# Fitting a minibinder to a B3/B4 tRNA-binding domain

This site poses a problem of mixed chemistry: hydrophobic side chains lie among charged residues and exposed backbone. A binder has to cover the greasy parts while leaving the polar groups with suitable partners. The target is a bacterial B3/B4 tRNA-binding domain-containing protein, and the binder has 79 residues.

Target sequence: MTKHYSISQEVFDKFPGFCRGVVVAIGLTNGAAPADLTAALREAEAALPSILNIDTILENPKISNWREAYRSIGIKPTEFRPSVEALARRVLRGESLPSISTLVDIGSLVTIRHLLPTGAHAIDHLKGDIELRFANGNETFEPFGTDIVEHPAPGEIIFTDGDIVMTRRWTWRQAKHSLVVPETTAVEVNLDGLPPFTQTDVETICAEVAGLLEKYCGGTSRFEVLTKDHPVMDLI

Starting binder: MKLTKTEEKKLKILLSQVKELEKKDGWEVVENIAKIVKEAQKIIGFEEISKSGGGSPINLGLDLDSAKDLFKKILKENQ

Predicted starting complex, target first:
């Protein structure tokens, strides 16, 4: 039975400039990052201060527009920091992002290179169709690193596998069951484009991600950009 | 939030462990931060852990950077 990946029209209605790049890749090997990938990540980190200053980081719309998006759906960005801002601030403090695994490091590299939120979810163990939508409030979420079961607040944006949440608060926190691990062989990599990113920008970065996956992880990949006029794709 | 002197000492130890872990690479970083977070939850509670996090491309929950910031904030407020 074909599984589908969709974004609800309510999300596009609230955020008409939003698009999501989706790279689906299978047959992957996820090991320790090779030295040239690590070097590329360090180069991107070293270059970041030439385009951002930590004292004025919110003057960059690639950062501030995520804070505004969070506020518009009732999320305080000072309590639940958008992923791209958190990573950029760490790099601008002079810290290196840890090398975790090839898949994770590709996401870190792309995020820092473009200031574009990048997420990855293992698709090996999904139960059904997956959707980015507003939460009802009765979905379940089991965060990595705890034994706690949570429920999203009604009206927050979740990425979900039926009623089992994969990511809360759009870009904020991921669940155990879809976590990319060393044994992961199949993944979706998502690229969340708000203005100033265009659909064409996101398509270009999808191609970059596909090339990085092919180079470092093997396997095969394809990508689509989900928009209000193209809100559904085949996942597998 | 207010910590006892024993809890404050334990949280300082956990903060030092996060700082040492920042010097390491590999999947073990993810596993070790998960252990540190579970220990911290016993001290600072589920609510504080639940509100913190984000900042990883794969959204691992309370990661190294978020854990460091949270622990520093709570220790500063306990002064």
């Amino acid at each position: 039975m074909t599984k589908h990946y969709s974004i609800s029209q309510e999300v596009f209605d609230k955020f008409p400039g939003f698009c999501r790049g989706v790279v689906v890749a299978i047959g992957l090997t996820n090991g320790a990052a090779p030295a040239d990938l690590t070097a590329a990540l360090r180069e991107a980190e070293a270059a970041l201060p030439s385009i951002l200053n930590i004292d004025t980081i919110l003057e960059n719309p690639k950062i501030s527009n995520w804070r505004e998006a969070y506020r518009s759906i009732g999320i305080k960005p000072t309590e639940f920091r958008p992923s791209v801002e958190a990573l950029a601030r760490r790099v601008l403090r002079g810290e290196s992002l840890p090398s975790i695994s090839t898949l994770v490091d590709i996401g870190s590299l792309v995020t820092i290179r473009h200031l574009l939120p990048t997420g990855a979810h293992a698709i090996d163990h999904l139960k059904g169709d997956i959707e980015l939508r507003f939460a009802n409030g009765n979905e379940t979420f089991e965060p990595f690193g705890t034994d706690i079961v949570e429920h999203p607040a009604p009206g927050e944006i979740i990425f979900t596998d039926g009623d089992i949440v994969m990511t809360r608060r759009w870009t904020w926190r991921q669940a155990k069951h879809s976590l990319v691990v060393p044994e992961t062989t199949a993944v979706e990599v998502n690229l969340d484009g708000l203005p100033p990113f265009t659909q064409t920008d996101v398509e270009t970065i999808c191609a970059e991600v596909a090339g990085l996956l092919e180079k470092y992880c093997g396997g095969t990949s394809r990508f689509e950009v989900l928009t209000k006029d193209h809100p559904v794709m085949d996942l597998i | 939030m207010k910590l006892t002197k024993t809890e404050e000492k334990k949280l300082k130890i956990l903060l030092s462990q996060v700082k040492e872990l920042e010097k390491k690479d590999g999947w073990e970083v993810v596993e070790n931060i998960a252990k540190i977070v579970k220990e911290a939850q016993k001290i600072i509670g589920f609510e504080e852990i639940s509100k913190s996090g984000g900042g990883s491309p794969i959204n691992l929950g309370l990661d190294l950077d978020s854990a460091k910031d949270l622990f520093k904030k709570i220790l500063k407020e306990n002064q």

Structures and binding outcomes alike come from a model's prediction of each interface, not from measurement. Every change is made in the binder, and each mutant is compared with its parent, the best design so far.

## 1. W27I+G53W+P57L

What happens when one tryptophan goes and two loop residues grow? The mutant is a poorer predicted binder. In the parent, W27 rests against target I100, V181 and P182, G53 hydrogen-bonds to target W172, and P57 meets target L87, G107 and T118. The model cannot place the mutant reliably, so its contacts offer no explanation.

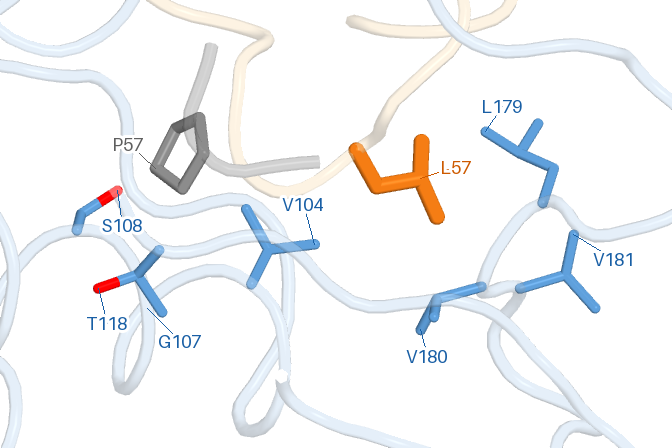
P57L overlaid on the parent's pose near target G107 and T118, with the old side chain gray, the new one orange and target residues blue. In every panel, a dashed line is a polar contact in that particular model; a bond that most other predictions lack is treated as absent in the text.

## 2. W27K+I33L+K68A

Can lysine stand in for tryptophan, alongside two other changes? Computed binding goes down sharply, and no dependable pose emerges. Putting a charge against W27's hydrophobic partners is a plausible cause, but K68A also removes a salt bridge to target E95. The parent's I33 has no lasting contact.

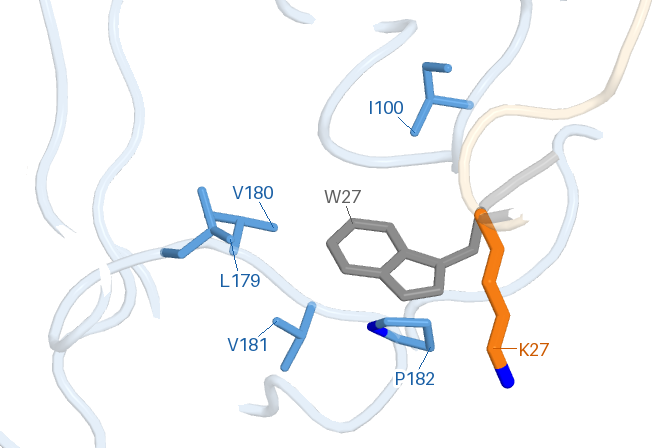
W27K overlaid on the parent's pose beside target I100, V181 and P182.

## 3. E22R

Does reversing a charge in helix 1 matter? Predicted binding stays about the same. Arginine turns a repulsion from target E95 into a salt bridge, but sits near the positive target R90 and R93. The effects may cancel, and the parent stays.

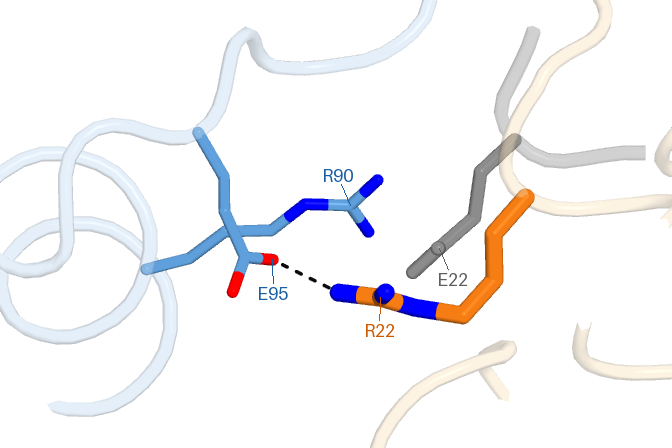
E22R beside target R90 and E95.

## 4. F46R+N59S

What about arginine in helix 3 and a smaller loop residue? The mutant is about as likely to bind, by the model. R46 keeps phenylalanine's contact with target I148, though not E150. S59 gives up asparagine's hydrogen bonds to the backbone of target T171 and Q174, which suggests they are dispensable.

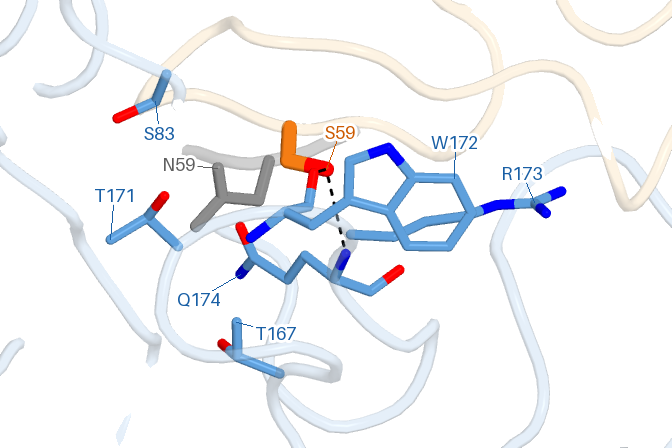
N59S near target T171, W172, R173 and Q174.

## 5. F46R+N59K

Does lysine at 59 give a different answer? Computed binding again holds level. R46 still meets target I148, while K59 only grazes the target stretch from T171 to Q174 that asparagine holds. Neither pair of changes is kept.

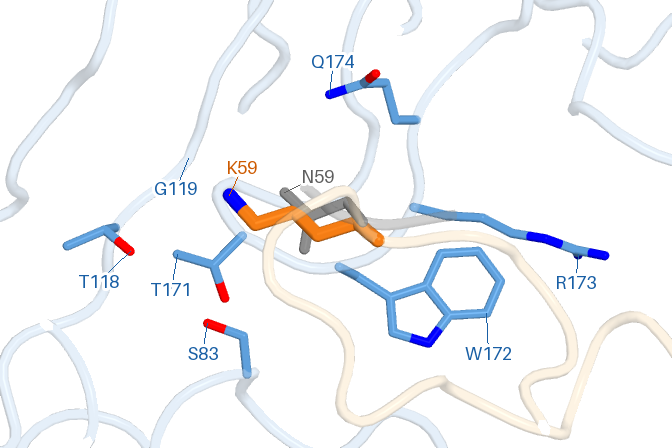
N59K near target T118, W172 and Q174.

## 6. E22D+F46A+S52L

What comes of shortening two side chains and enlarging a third? This is a much better predicted binder, and it becomes the parent. D22 remains near target E95 but forms a salt bridge with target R90, as does binder D65. A46 still touches target I148, now joined by binder I49, and L52's backbone hydrogen-bonds to target R173. These gains apparently outweigh losses such as binder K38's bridge to target D147, though no single change can take the credit.

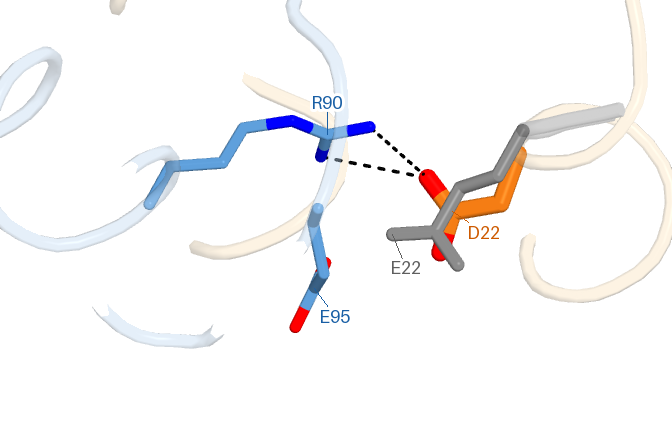
E22D beside target R90 and E95.

## 7. D63M

How does methionine compare with an acid in helix 4? It is predicted to improve binding and is carried forward. D63 has no steady partner, whereas M63 lies against target F144, probably helping to shield that aromatic ring from water.

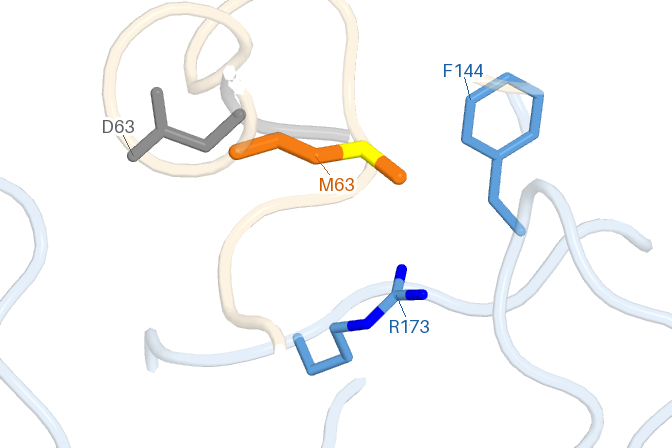
D63M near target F144 and R173.

## 8. A46E

Can position 46 take a negative charge? Computed binding hardly moves, so alanine stays. Glutamate touches target I148, just as alanine, arginine and phenylalanine do, suggesting that this contact asks little of the side chain.

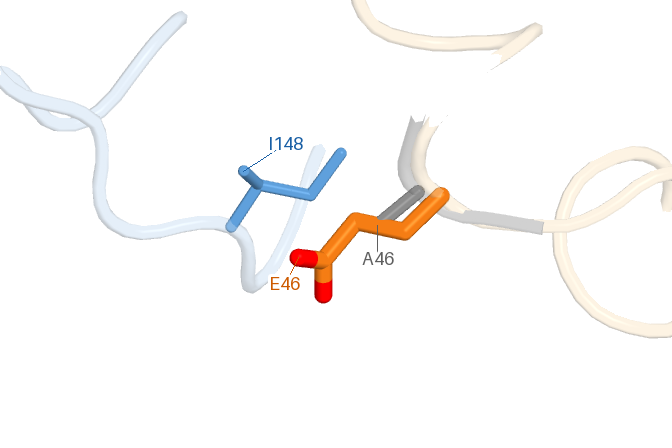
A46E beside target I148.

## 9. D25N+L52I

Do two conservative loop changes register? The mutant is more likely to bind, by the model, and becomes the parent. N25 replaces aspartate's salt bridge to target R42 with a hydrogen bond and keeps its hold on target S99. I52 preserves the backbone bond to target R173. Such similar contacts leave the gain unexplained.

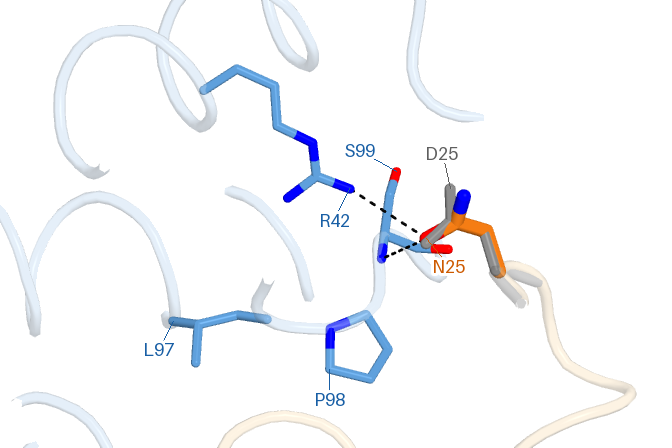
D25N near target R42 and S99.

## 10. N25D+G26E+K68A

Suppose the binder gains two acids and loses a lysine: what then? Computed binding goes down. D25 restores the salt bridge to target R42, but E26 loses glycine's backbone hydrogen bond with target S99, and A68 cannot pair with target E95. Binder W27 and I58 also lose contact with target V104, so several losses may contribute.

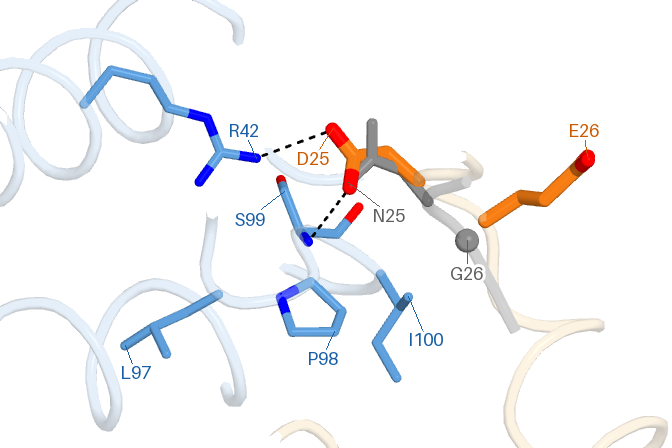
N25D+G26E near target R42, S99 and I100.

## 11. I58Y+L64D

Can tyrosine and aspartate replace two aliphatic residues? The pair is predicted to impair binding. The parent's I58 nestles among target V104, G107, G119 and A120. In the mutant the binder shifts, and Y58 lies against target S83 and L87, perhaps because the ring is too large for the original spot. Position 64 only brushes the target in either design.

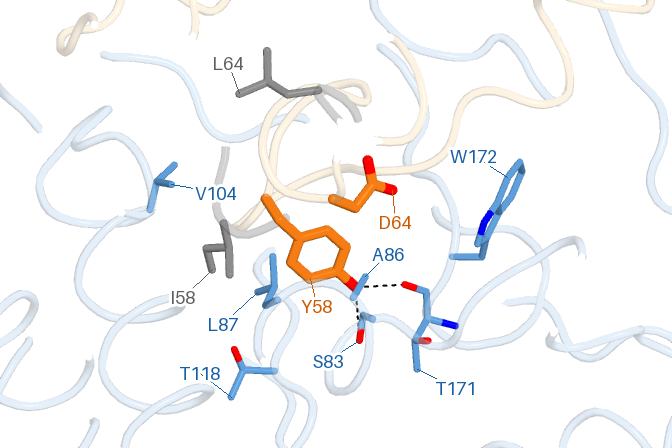
I58Y+L64D with target S83, A86, L87 and V104.

## 12. L60F+K68L

What if helix 4 becomes more hydrophobic? The result is a much poorer predicted binder. F60 meets target F144 in place of leucine's partner, P98, and L68 forfeits the salt bridge to target E95. Binder N25 and W27 lose contacts too, hinting at a disturbance beyond the changed helix.

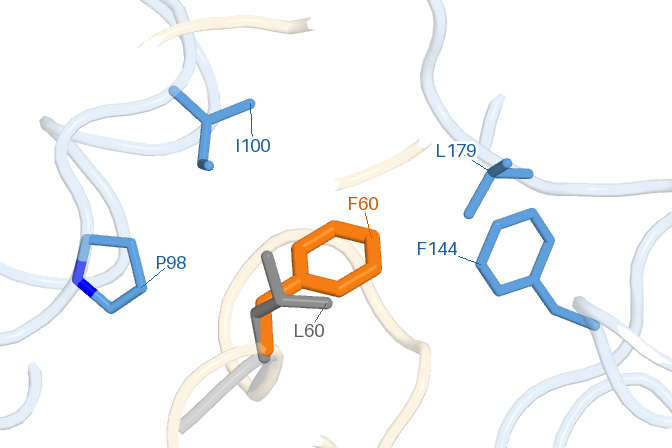
L60F near target P98 and F144.

## 13. D22P+I58V+L64A

How does a proline in helix 1 fare with two trimmed side chains? By the model, this mutant is far less likely to bind. P22 touches target R90 without aspartate's salt bridge and may strain its helix. V58 keeps target V104 and G107 but no longer reaches G119 and A120, while A64 loses leucine's glancing contacts.

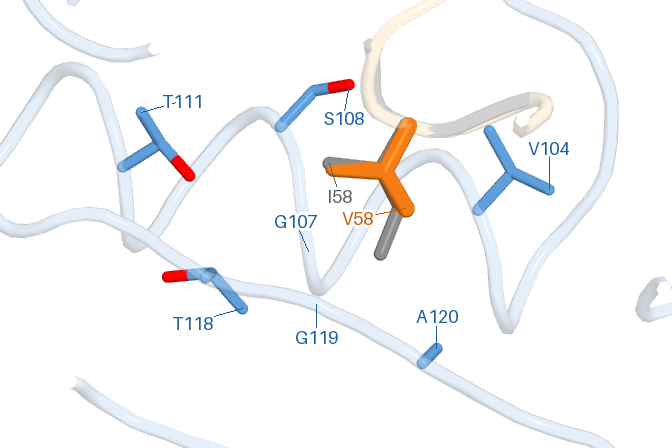
I58V among target V104, G107, G119 and A120.

## 14. K38N+I58T

Will small polar residues serve at 38 and 58? They are predicted to impair binding. N38 lacks the salt bridge that lysine makes to target D147 in this parent, and T58 retains only target V104 of isoleucine's partners. A new hydrogen bond from binder S56 to target Q174 apparently cannot compensate.

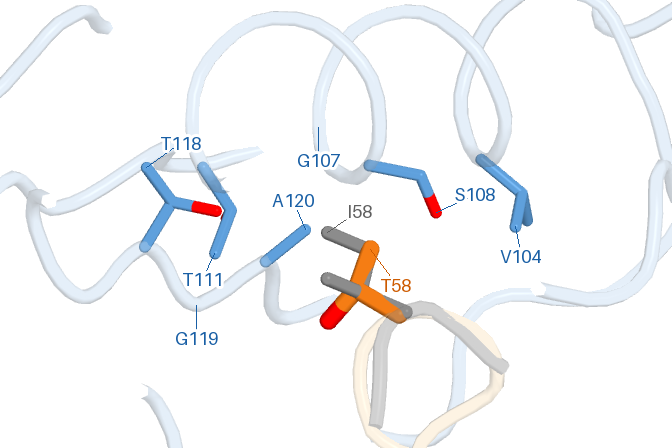
I58T among target V104, G107, G119 and A120.

## 15. G26A+L64E

What do an added methyl group and a new acid do? Computed binding goes down steeply. E64 turns leucine's light touch on target R90 into a salt bridge, yet A26 loses the backbone bond with target S99. Glutamate at 26 loses it too, suggesting that this loop needs glycine's small size or backbone freedom, although neither mutant isolates the position.

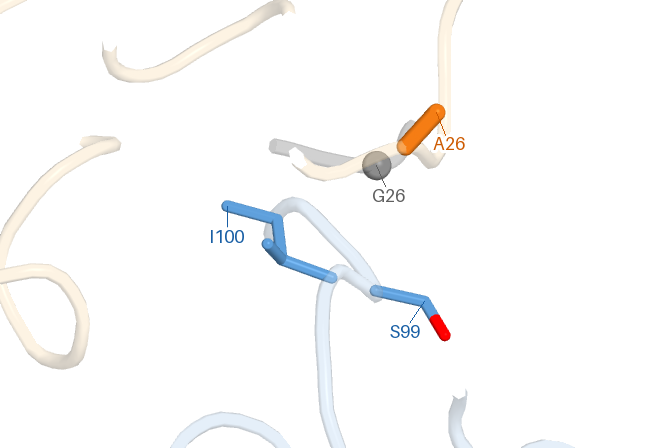
G26A beside target S99 and I100.

## 16. W27V+L64W+D65Y

Can aromatic bulk move from helix 2 to helix 4? The move is predicted to impair binding greatly. W27 spans target I100, S101, V104 and V180 to P182, whereas V27 reaches only P182. W64 finds no steady partner, and Y65 leans on target R90 without aspartate's salt bridges to R90 and R93.

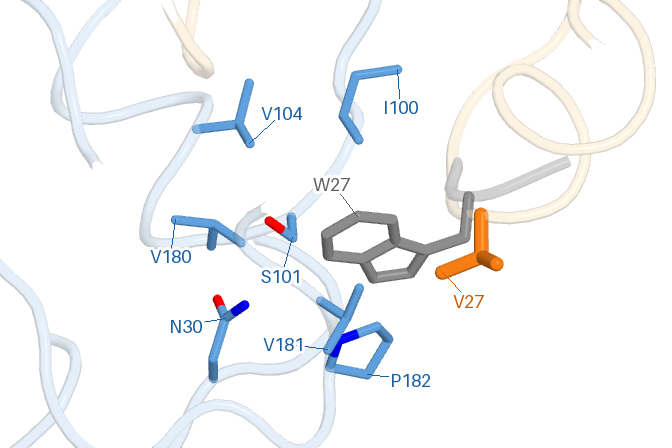
W27V near target I100, V104 and P182.

## 17. D22L+S50V+G54S

What if two polar residues turn hydrophobic and a glycine becomes serine? The mutant is a far poorer predicted binder. L22 loses the salt bridge to target R90, and V50 touches target E150 without serine's hydrogen bond. S54 bonds to the backbone of target W172, but glycine's backbone pairing with both W172 and Q174 is gone.

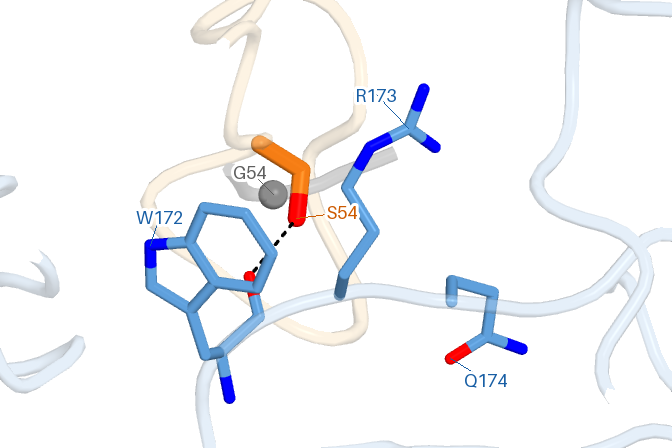
G54S beside target W172, R173 and Q174.

## What this target asks of a binder

Mutant 9 ranks highest overall and is a far better predicted binder than the start. It carries E22D+D25N+F46A+S52I+D63M.

Its sequence: MKLTKTEEKKLKILLSQVKELDKKNGWEVVENIAKIVKEAQKIIGAEEISKIGGGSPINLGLMLDSAKDLFKKILKENQ

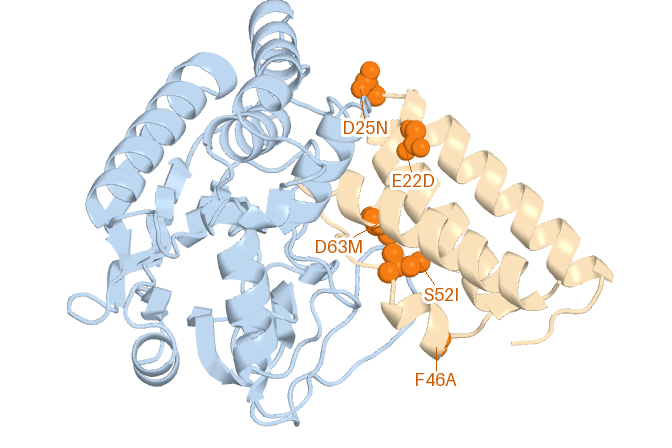
The final complex, with the target pale blue, the binder pale orange and side chains that differ from the start as orange spheres.

The predictions favor hydrophobic side chains of particular sizes: tryptophan at 27 against target I100 and V180 to P182, isoleucine at 58 between target V104 and A120, and methionine at 63 on target F144. Only the methionine's benefit is isolated; the other preferences are inferred from combined changes.

Around these, the model favors aspartates at 22 and 65 facing target R90 and, for 65, R93, with lysines at 38 and 68 facing target D147 and E95, respectively. Asparagine at 25 and serine at 50 supply hydrogen bonds, while glycines at 26 and 54 pair with the target's backbone. Positions 46 and 59 appear tolerant.

The predictions argue against shrinking W27, resizing I58, giving those glycines side chains, or trading the salt bridges for hydrophobic bulk.